The surface that this binder covered belonged to the thiol-disulfide oxidoreductase ResA from Bacteroidota. At one end, a helix mixed hydrophobic side chains with positively charged ones. At the other lay tryptophans, prolines and a loop with accessible backbone. Everything I say about binding comes from computed structures and computed outcomes, with nothing measured.

Here is the target: MALMYLSNYGEKDSIDSFFAQAGKVVTSRGPIQKIIKQREALKLTAEGTMFSDFTIEDSAGQSVAFSEYIGKGKYVLVDFWASWCGPCKAELPNIREIYDKYNGEDFTVLGVAVWEKPEDTKKGIEELGIIWPCIINAQSIPTDIYGINGIPHIILFGPDGTIVARGLRGEAMKAKVAEVLGR

And here is the starting design, a minibinder of 73 residues: MSREEIYVEFSAILRELYLERYGELDEDRIERLLRRSYSYFWYYNPPEGEDPAASRRRLRKARAFLRRFLAAQ

The two are predicted to dock like this:
């Protein structure tokens, strides 16, 4: 199978070369096309690059842009999550510890709920005791942009909107936040 | 194996098992199942700079997990 064969290459360039060649014949096929789109999204949102903005509209026609929170002079730890996600819930105590320690003039936390109906997200926020701001009803918009294929996915953004670190979890997450804040 | 290669292999295993179980591919349903199964499995089984043999062993565990995961749907 082409995907199993690709696993033996181990290099991003080898995978790119395979899909470029196959692309003349098969890039119109949904699963392969999604893989190609994800790879491009990860390149555009790699650590060290500037954040990519997006806007979510609510049912009242009001909108919220990611740039309302990112690039505004604070480090922002962003948690891409959903209330149905057991691992997302397991990570919450670590995020809460960080929030309790550091939330202030130079640091905050933002939730971005994905792949979930807004009613379920609102219920989850209440039940889980989430006290930081959350963008809800984002569905697949930010996960497509940031190439996120599983949650939780936690990204630290710098004060100017630079992507400092991606895929943070557990003790490594706490350490990275302490590091960038000099604490 | 890179995390990207692992995701590609995991996705391929899910599609193979889905076709085996259901006889056809429902791409929207497979995408939703992939999101949930990948999120659950790799959070508790993170790759940590593994050599190819360790990665293959972990993917065999993923196959066993995915059989049970699909059976529970």
């Amino acid at each position: 199978m082409a995907l199993m064969y690709l696993s033996n290459y181990g290099e991003k360039d080898s995978i790119d070369s395979f899909f470029a060649q196959a692309g003349k014949v098969v890039t119109s096929r949904g699963p392969i096309q999604k893989i190609i789109k994800q790879r491009e999204a990860l390149k555009l949102t790699a650590e060290g690059t500037m954040f990519s903005d997006f806007t979510i509209e609510d049912s009242a026609g009001q909108s919220v842009a990611f740039s309302e929170y990112i690039g505004k002079g604070k480090y922002v730890l962003v948690d891409f999550w959903a209330s149905w996600c057991g691992p997302c819930k397991a990570e919450l105590p670590n995020i809460r510890e960080i929030y309790d320690k550091y939330n202030g003039e130079d640091f905050t936390v933002l939730g971005v709920a994905v792949w979930e109906k807004p009613e379920d997200t609102k219920k989850g926020i209440e039940e889980l005791g989430i006290i930081w701001p959350c963008i809800i009803n984002a569905q697949s918009i930010p996960t497509d942009i940031y190439g996120i294929n599983g949650i939780p996915h936690i990204i630290l953004f710098g004060p100017d909107g630079t992507i400092v670190a991606r895929g943070l979890r557990g003790e490594a997450m706490k350490a990275k936040v302490a590091e960038v804040l000099g604490r | 194996m890179s995390r990207e290669e692992i995701y590609v292999e995991f996705s391929a295993i899910l599609r193979e098992l889905y076709l085996e179980r259901y006889g056809e591919l429902d791409e929207d349903r497979i995408e939703r199942l992939l999101r949930r199964s990948y999120s659950y499995f790799w959070y508790y089984n993170p790759p940590e700079g593994e050599d190819p043999a360790a990665s293959r062993r972990r993917l065999r565990k993923a196959r066993a997990f995915l059989r049970r995961f699909l059976a529970a749907q």

The binder met the target with its first and second helices. Each variant was made from the running best, and its substitutions were carried forward only if it ranked higher.

Let us begin with E9L, in the binder's first helix, where Glu9 rested against the target's Met4. Predicted affinity fell sharply. The variant could not be placed on the target with confidence, so there were no new contacts to explain why.

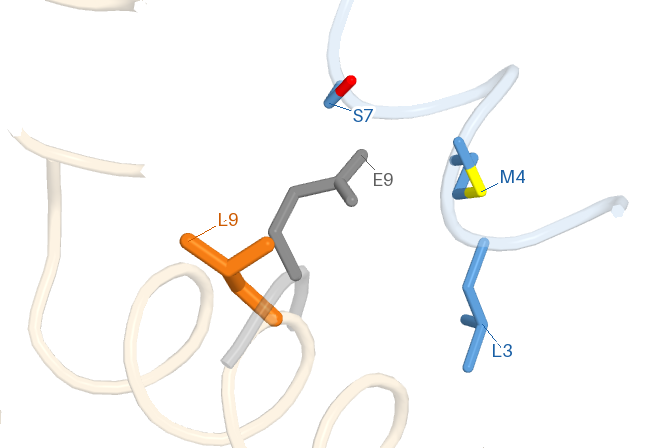
E9L is laid onto the earlier pose near target Leu3, Met4 and Ser7, with the old side chain gray, the new one orange and target residues blue. Here and below, any dashes link polar atoms that lie close in one sampled model; only those that persist from model to model count as bonds in the text.

Y43E took us to the second helix. Tyr43 lay against the target's Pro87, Pro152 and Arg169, hydrogen-bonded to Glu91 and made a backbone hydrogen bond with Arg169. The result was a large predicted loss, with no reliable pose. Glutamate probably could not replace the ring's packing, and would have brought a negative charge near the target's Glu91.

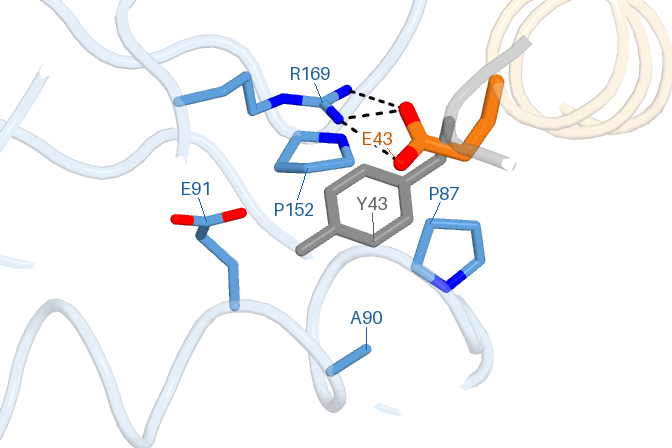
Y43E is shown with target Pro87, Glu91, Pro152 and Arg169.

In R15F+P46N, the first helix gave up Arg15, which contacted the target's Pro31, and a loop gave up Pro46, which grazed the target's Arg169. Computed binding stayed about level. The binder shifted and Phe15 met the target's Val25, perhaps trading one contact for a comparable one.

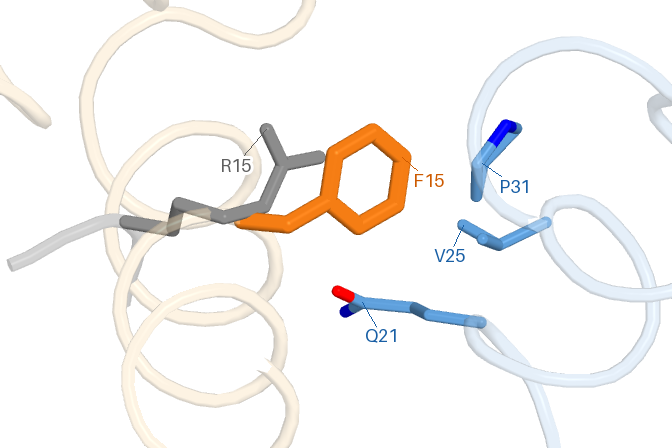
R15F appears with target Gln21, Val25 and Pro31.

Next came Y7M, at a first-helix tyrosine that leaned on the target's Asn149. This was computed to be unfavorable. In an altered pose, Met7 kept that contact and also reached the target's Ile35, so I suspect the flat, polar-tipped ring suited the site better than a flexible chain.

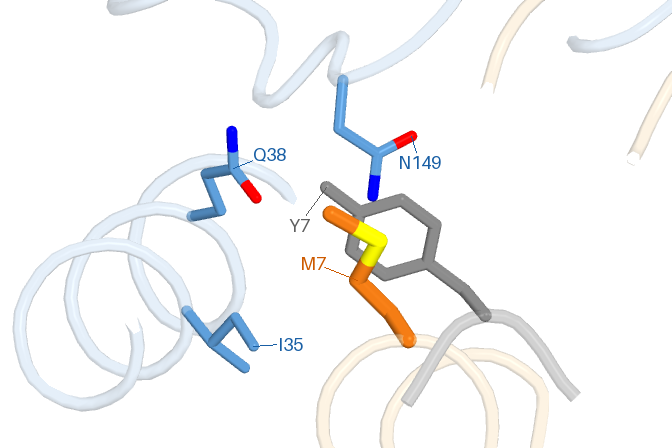
Y7M is drawn beside target Ile35, Gln38 and Asn149.

E27R reversed a charge in the second helix, where Glu27 only brushed the target's Pro31. Computed binding went down steeply, and no dependable pose emerged. So faint a contact did not explain this, although extra positive charge may have been unwelcome near the target's basic helix.

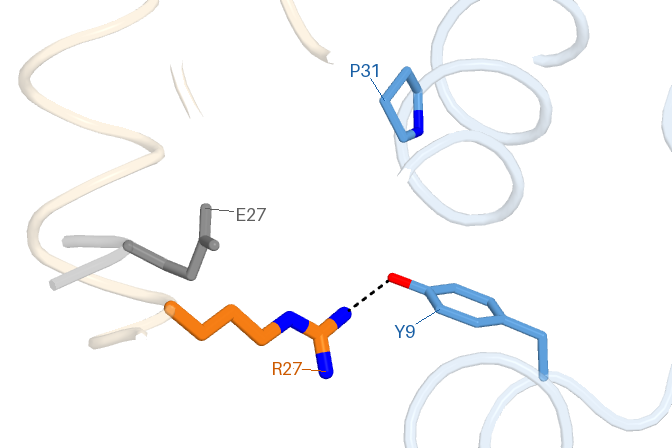
E27R is shown near target Tyr9 and Pro31.

Farther along that binder helix, Y40E replaced a tyrosine that sat against the target's Pro87. Predicted affinity rose, and this variant became the running best. The pose shifted, leaving Glu40 hardly touching the proline. No new bond from the glutamate accounted for the gain, but removing a bulky ring may have let the helix settle differently.

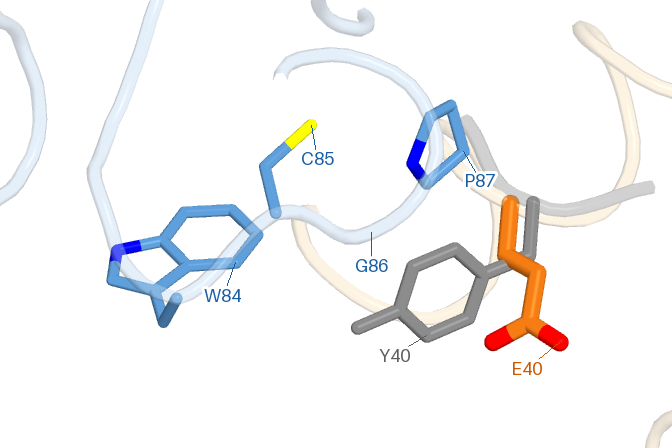
Y40E appears with target Trp84, Cys85, Gly86 and Pro87.

With Y40E in place, Y43N revisited the tyrosine that still engaged the target's Pro87, Glu91, Pro152 and Arg169. It brought a predicted loss. Of those partners Asn43 kept only Pro87. As the binder moved, its Arg15 gained a hydrogen bond to target Ser28, while its Ser39 left target Gly150. Both replacements at position 43 suggested a need for tyrosine's ring and reach.

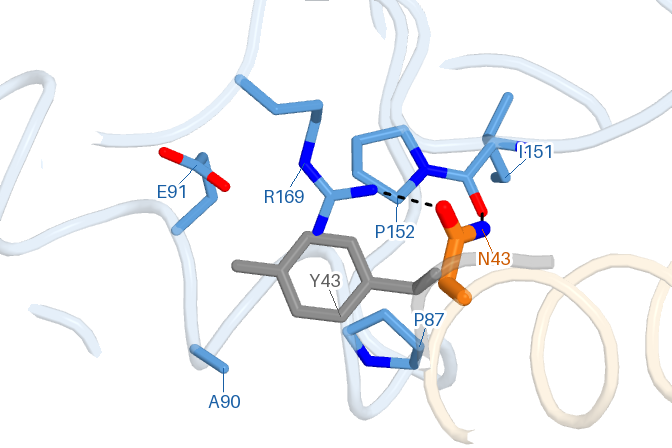
Y43N is drawn among target Pro87, Glu91, Pro152 and Arg169.

L25F changed a binder loop leucine that had no lasting contact with the target. Predicted affinity was essentially unchanged. The pose moved, but phenylalanine found no steady partner either.

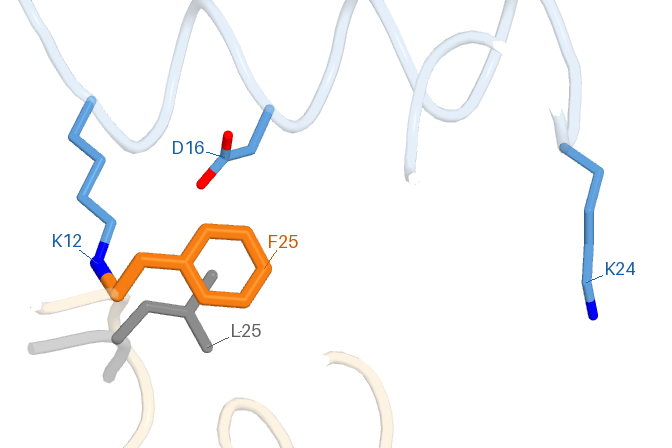
L25F is shown with target Lys12, Asp16 and Lys24.

E4Q removed a charge from the first helix, where Glu4 at this stage just skimmed the target's Gln38 and Leu42. The substitution was computed to be neutral. Gln4 nestled against the target's Ile35 and Arg39 and hydrogen-bonded to Gln38, and binder Tyr38 reached target Gly150. Notice that added contacts did not guarantee a predicted gain.

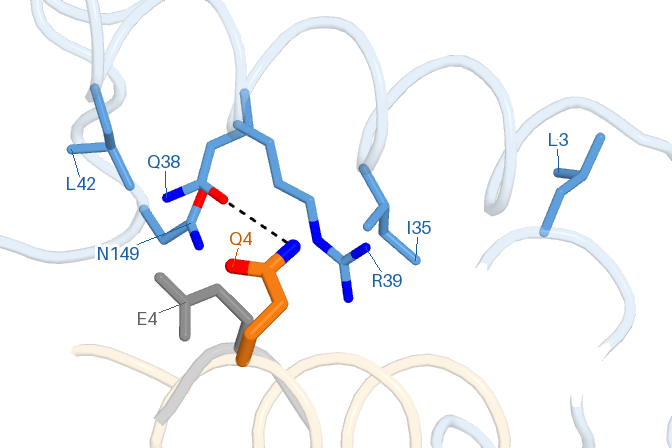
E4Q appears beside target Ile35, Gln38, Arg39 and Leu42.

Now consider R36Y, in the second helix, where Arg36 lay against the target's Trp84. Computed binding went down. Tyr36 still touched that tryptophan in a shifted pose, while binder Arg35 gained a hydrogen bond to target Ser140 and binder Glu40 closed on target Pro87. Those contacts did not explain the loss, though a rigid ring may have fitted less comfortably.

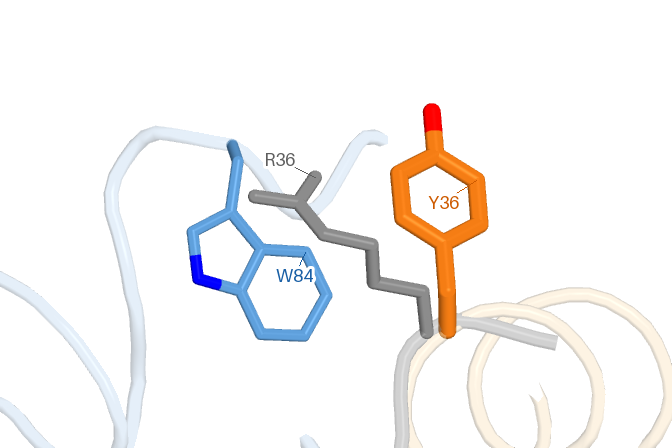
R36Y is drawn with target Trp84.

R36M exchanged the same arginine on the target's Trp84 for methionine. Here predicted affinity held steady. Met36 preserved the contact as the pose adjusted. Taken together, the two variants suggested that a long, flexible side chain mattered more here than positive charge.

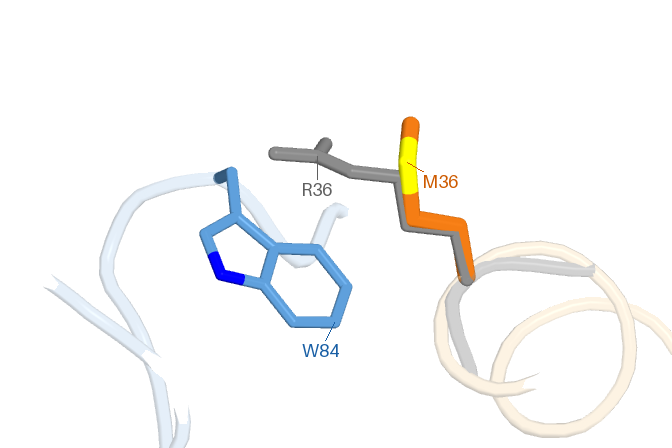
R36M is shown next to target Trp84.

Back in the binder's loop, L25K put a charge in place of Leu25, which still lacked a regular target partner. There was no appreciable predicted gain or loss. The pose changed, but lysine made no persistent contact, and the position seemed tolerant because it lay outside the interface.

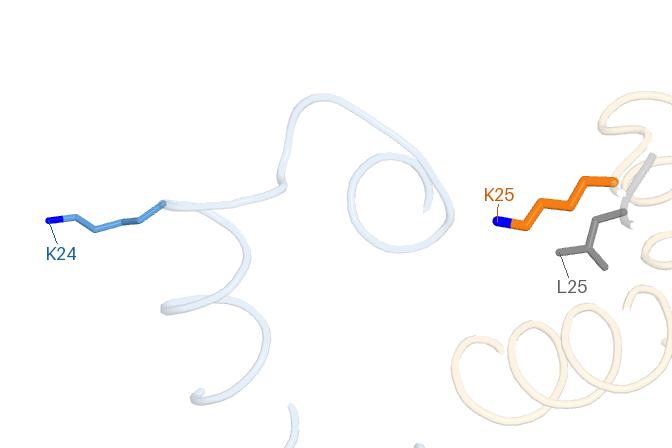
L25K appears with target Lys24.

R3E+S11E placed two glutamates in the first helix, where neither Arg3 nor Ser11 had consistently touched the target. The pair was computed to be favorable and joined Y40E in the running best. Glu11 formed a salt bridge with target Lys34, which binder Glu31 relinquished, while Glu3 stayed unengaged. In the shifted pose, binder Glu5 paired with target Arg39, and binder Glu4 and Val8 met target Gln38 and Pro31, respectively. Added negative charge plausibly suited this basic helix, but neither substitution could be credited alone.

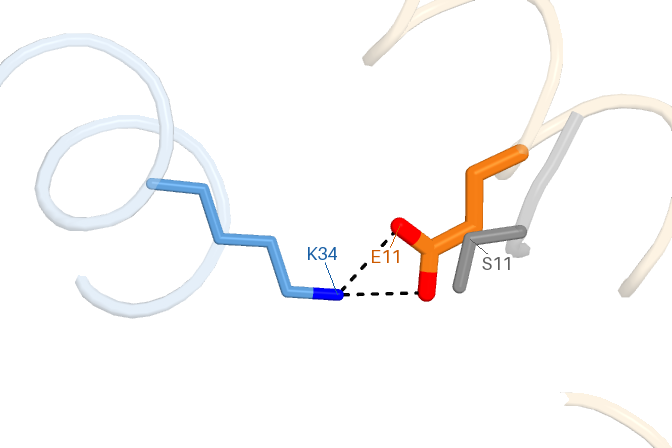
S11E is drawn with target Lys34.

E4Q+R35H involved both helices. Glu4 by then lay against the target's Ile35, Gln38 and Arg39, with a salt bridge to that arginine, and binder Arg35 rested on target Trp115. Computed binding remained much the same. The pose shifted, and Gln4 kept its packing, but neither it nor binder Glu5 had a salt bridge to Arg39. His35 touched the target's Trp84 as well as Trp115. Either the bridges were dispensable or the effects offset each other.

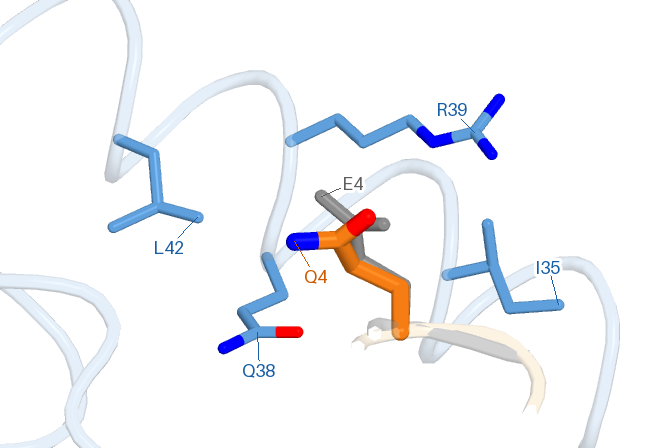
E4Q is shown near target Ile35, Gln38, Arg39 and Leu42, with the old binder laid onto the new pose.

W42S replaced a second-helix tryptophan that made only glancing contact with the target's Pro152. This gave a predicted gain, and the substitution entered the running best. Ser42 had no steady target contact, so the contacts offered no direct explanation. Possibly the large ring had been a hindrance while contributing little packing.

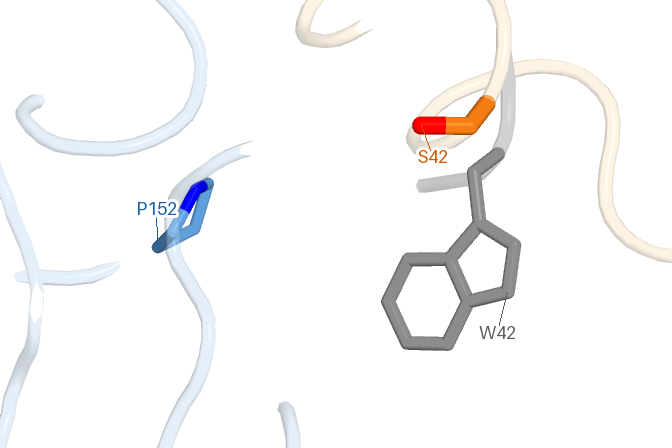
W42S appears beside target Pro152.

E9F returned to Glu9 in the first helix, by then only lightly touching the target's Met4. Predicted affinity hardly moved. In a changed pose, Phe9 lay against the target's Phe18 and Phe19, and binder Ala12 also reached Phe18. The earlier leucine result therefore did not seem to reflect a general ban on hydrophobic residues here, though the two were tried in different backgrounds.

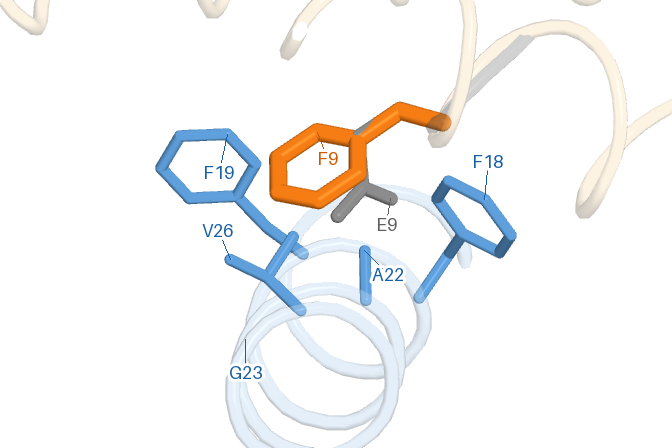
E9F is drawn near target Phe18 and Phe19, with the old binder laid onto the new pose.

R35M+E40H altered the second helix where Arg35 contacted the target's Trp115 and Glu40 contacted the target's Pro87. The combination was computed to be strongly unfavorable, and it yielded no trustworthy pose. Either substitution, or both together, could have unsettled this end of the interface.

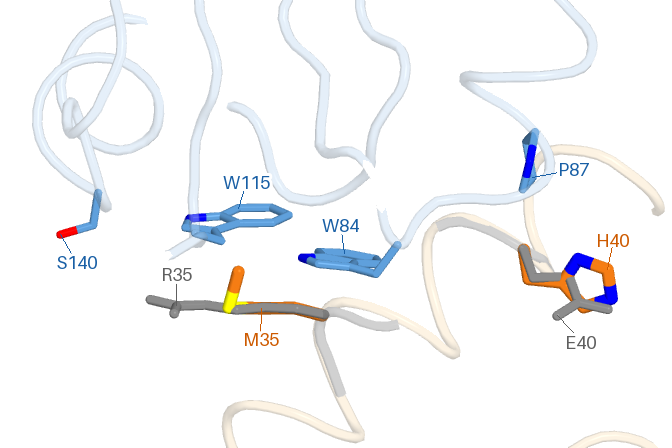
R35M+E40H is laid onto the earlier pose, with target Trp84, Pro87, Trp115 and Ser140.

The best design overall thus carried R3E+S11E+Y40E+W42S. It ranked far above the start, and its interface was predicted with confidence.

Here is its sequence: MSEEEIYVEFEAILRELYLERYGELDEDRIERLLRRSYSEFSYYNPPEGEDPAASRRRLRKARAFLRRFLAAQ

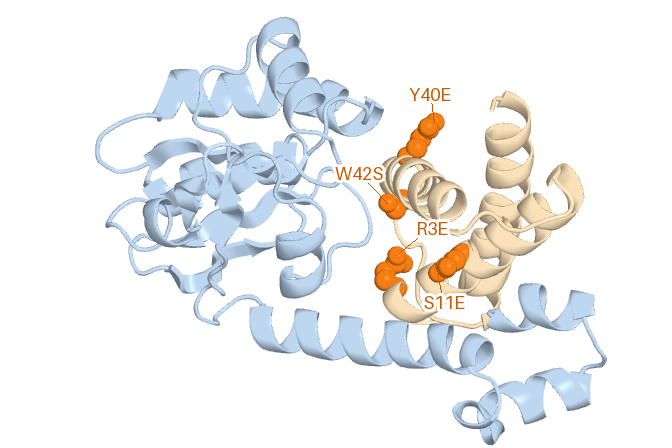
The whole final complex shows the target in pale blue and the binder in pale orange, with side chains that differ from the start as orange spheres.

So what did this target want from a binder? On the second helix, the predictions favored tyrosine at position 43, packed against the target's Pro87, Pro152 and Arg169 and hydrogen-bonded to Glu91. They favored a flexible arginine or methionine at 36 against target Trp84, glutamate over tyrosine at 40, and serine over tryptophan at 42. Binder Arg35 covered target Trp115, with histidine tolerated in a paired change. Binder Tyr38 and Ser39 held the target loop from Asn149 to Ile151, though neither was varied.

On the first helix, the predictions favored tyrosine at 7 against target Asn149, and an acidic face, with Glu4, Glu5 and Glu11 meeting the target's Arg39 and Lys34 beside the small hydrophobic contact of binder Val8. They argued against short polar replacements at 43, tyrosine at 36, methionine at 7, leucine at 9, arginine at 27, and methionine at 35 combined with histidine at 40.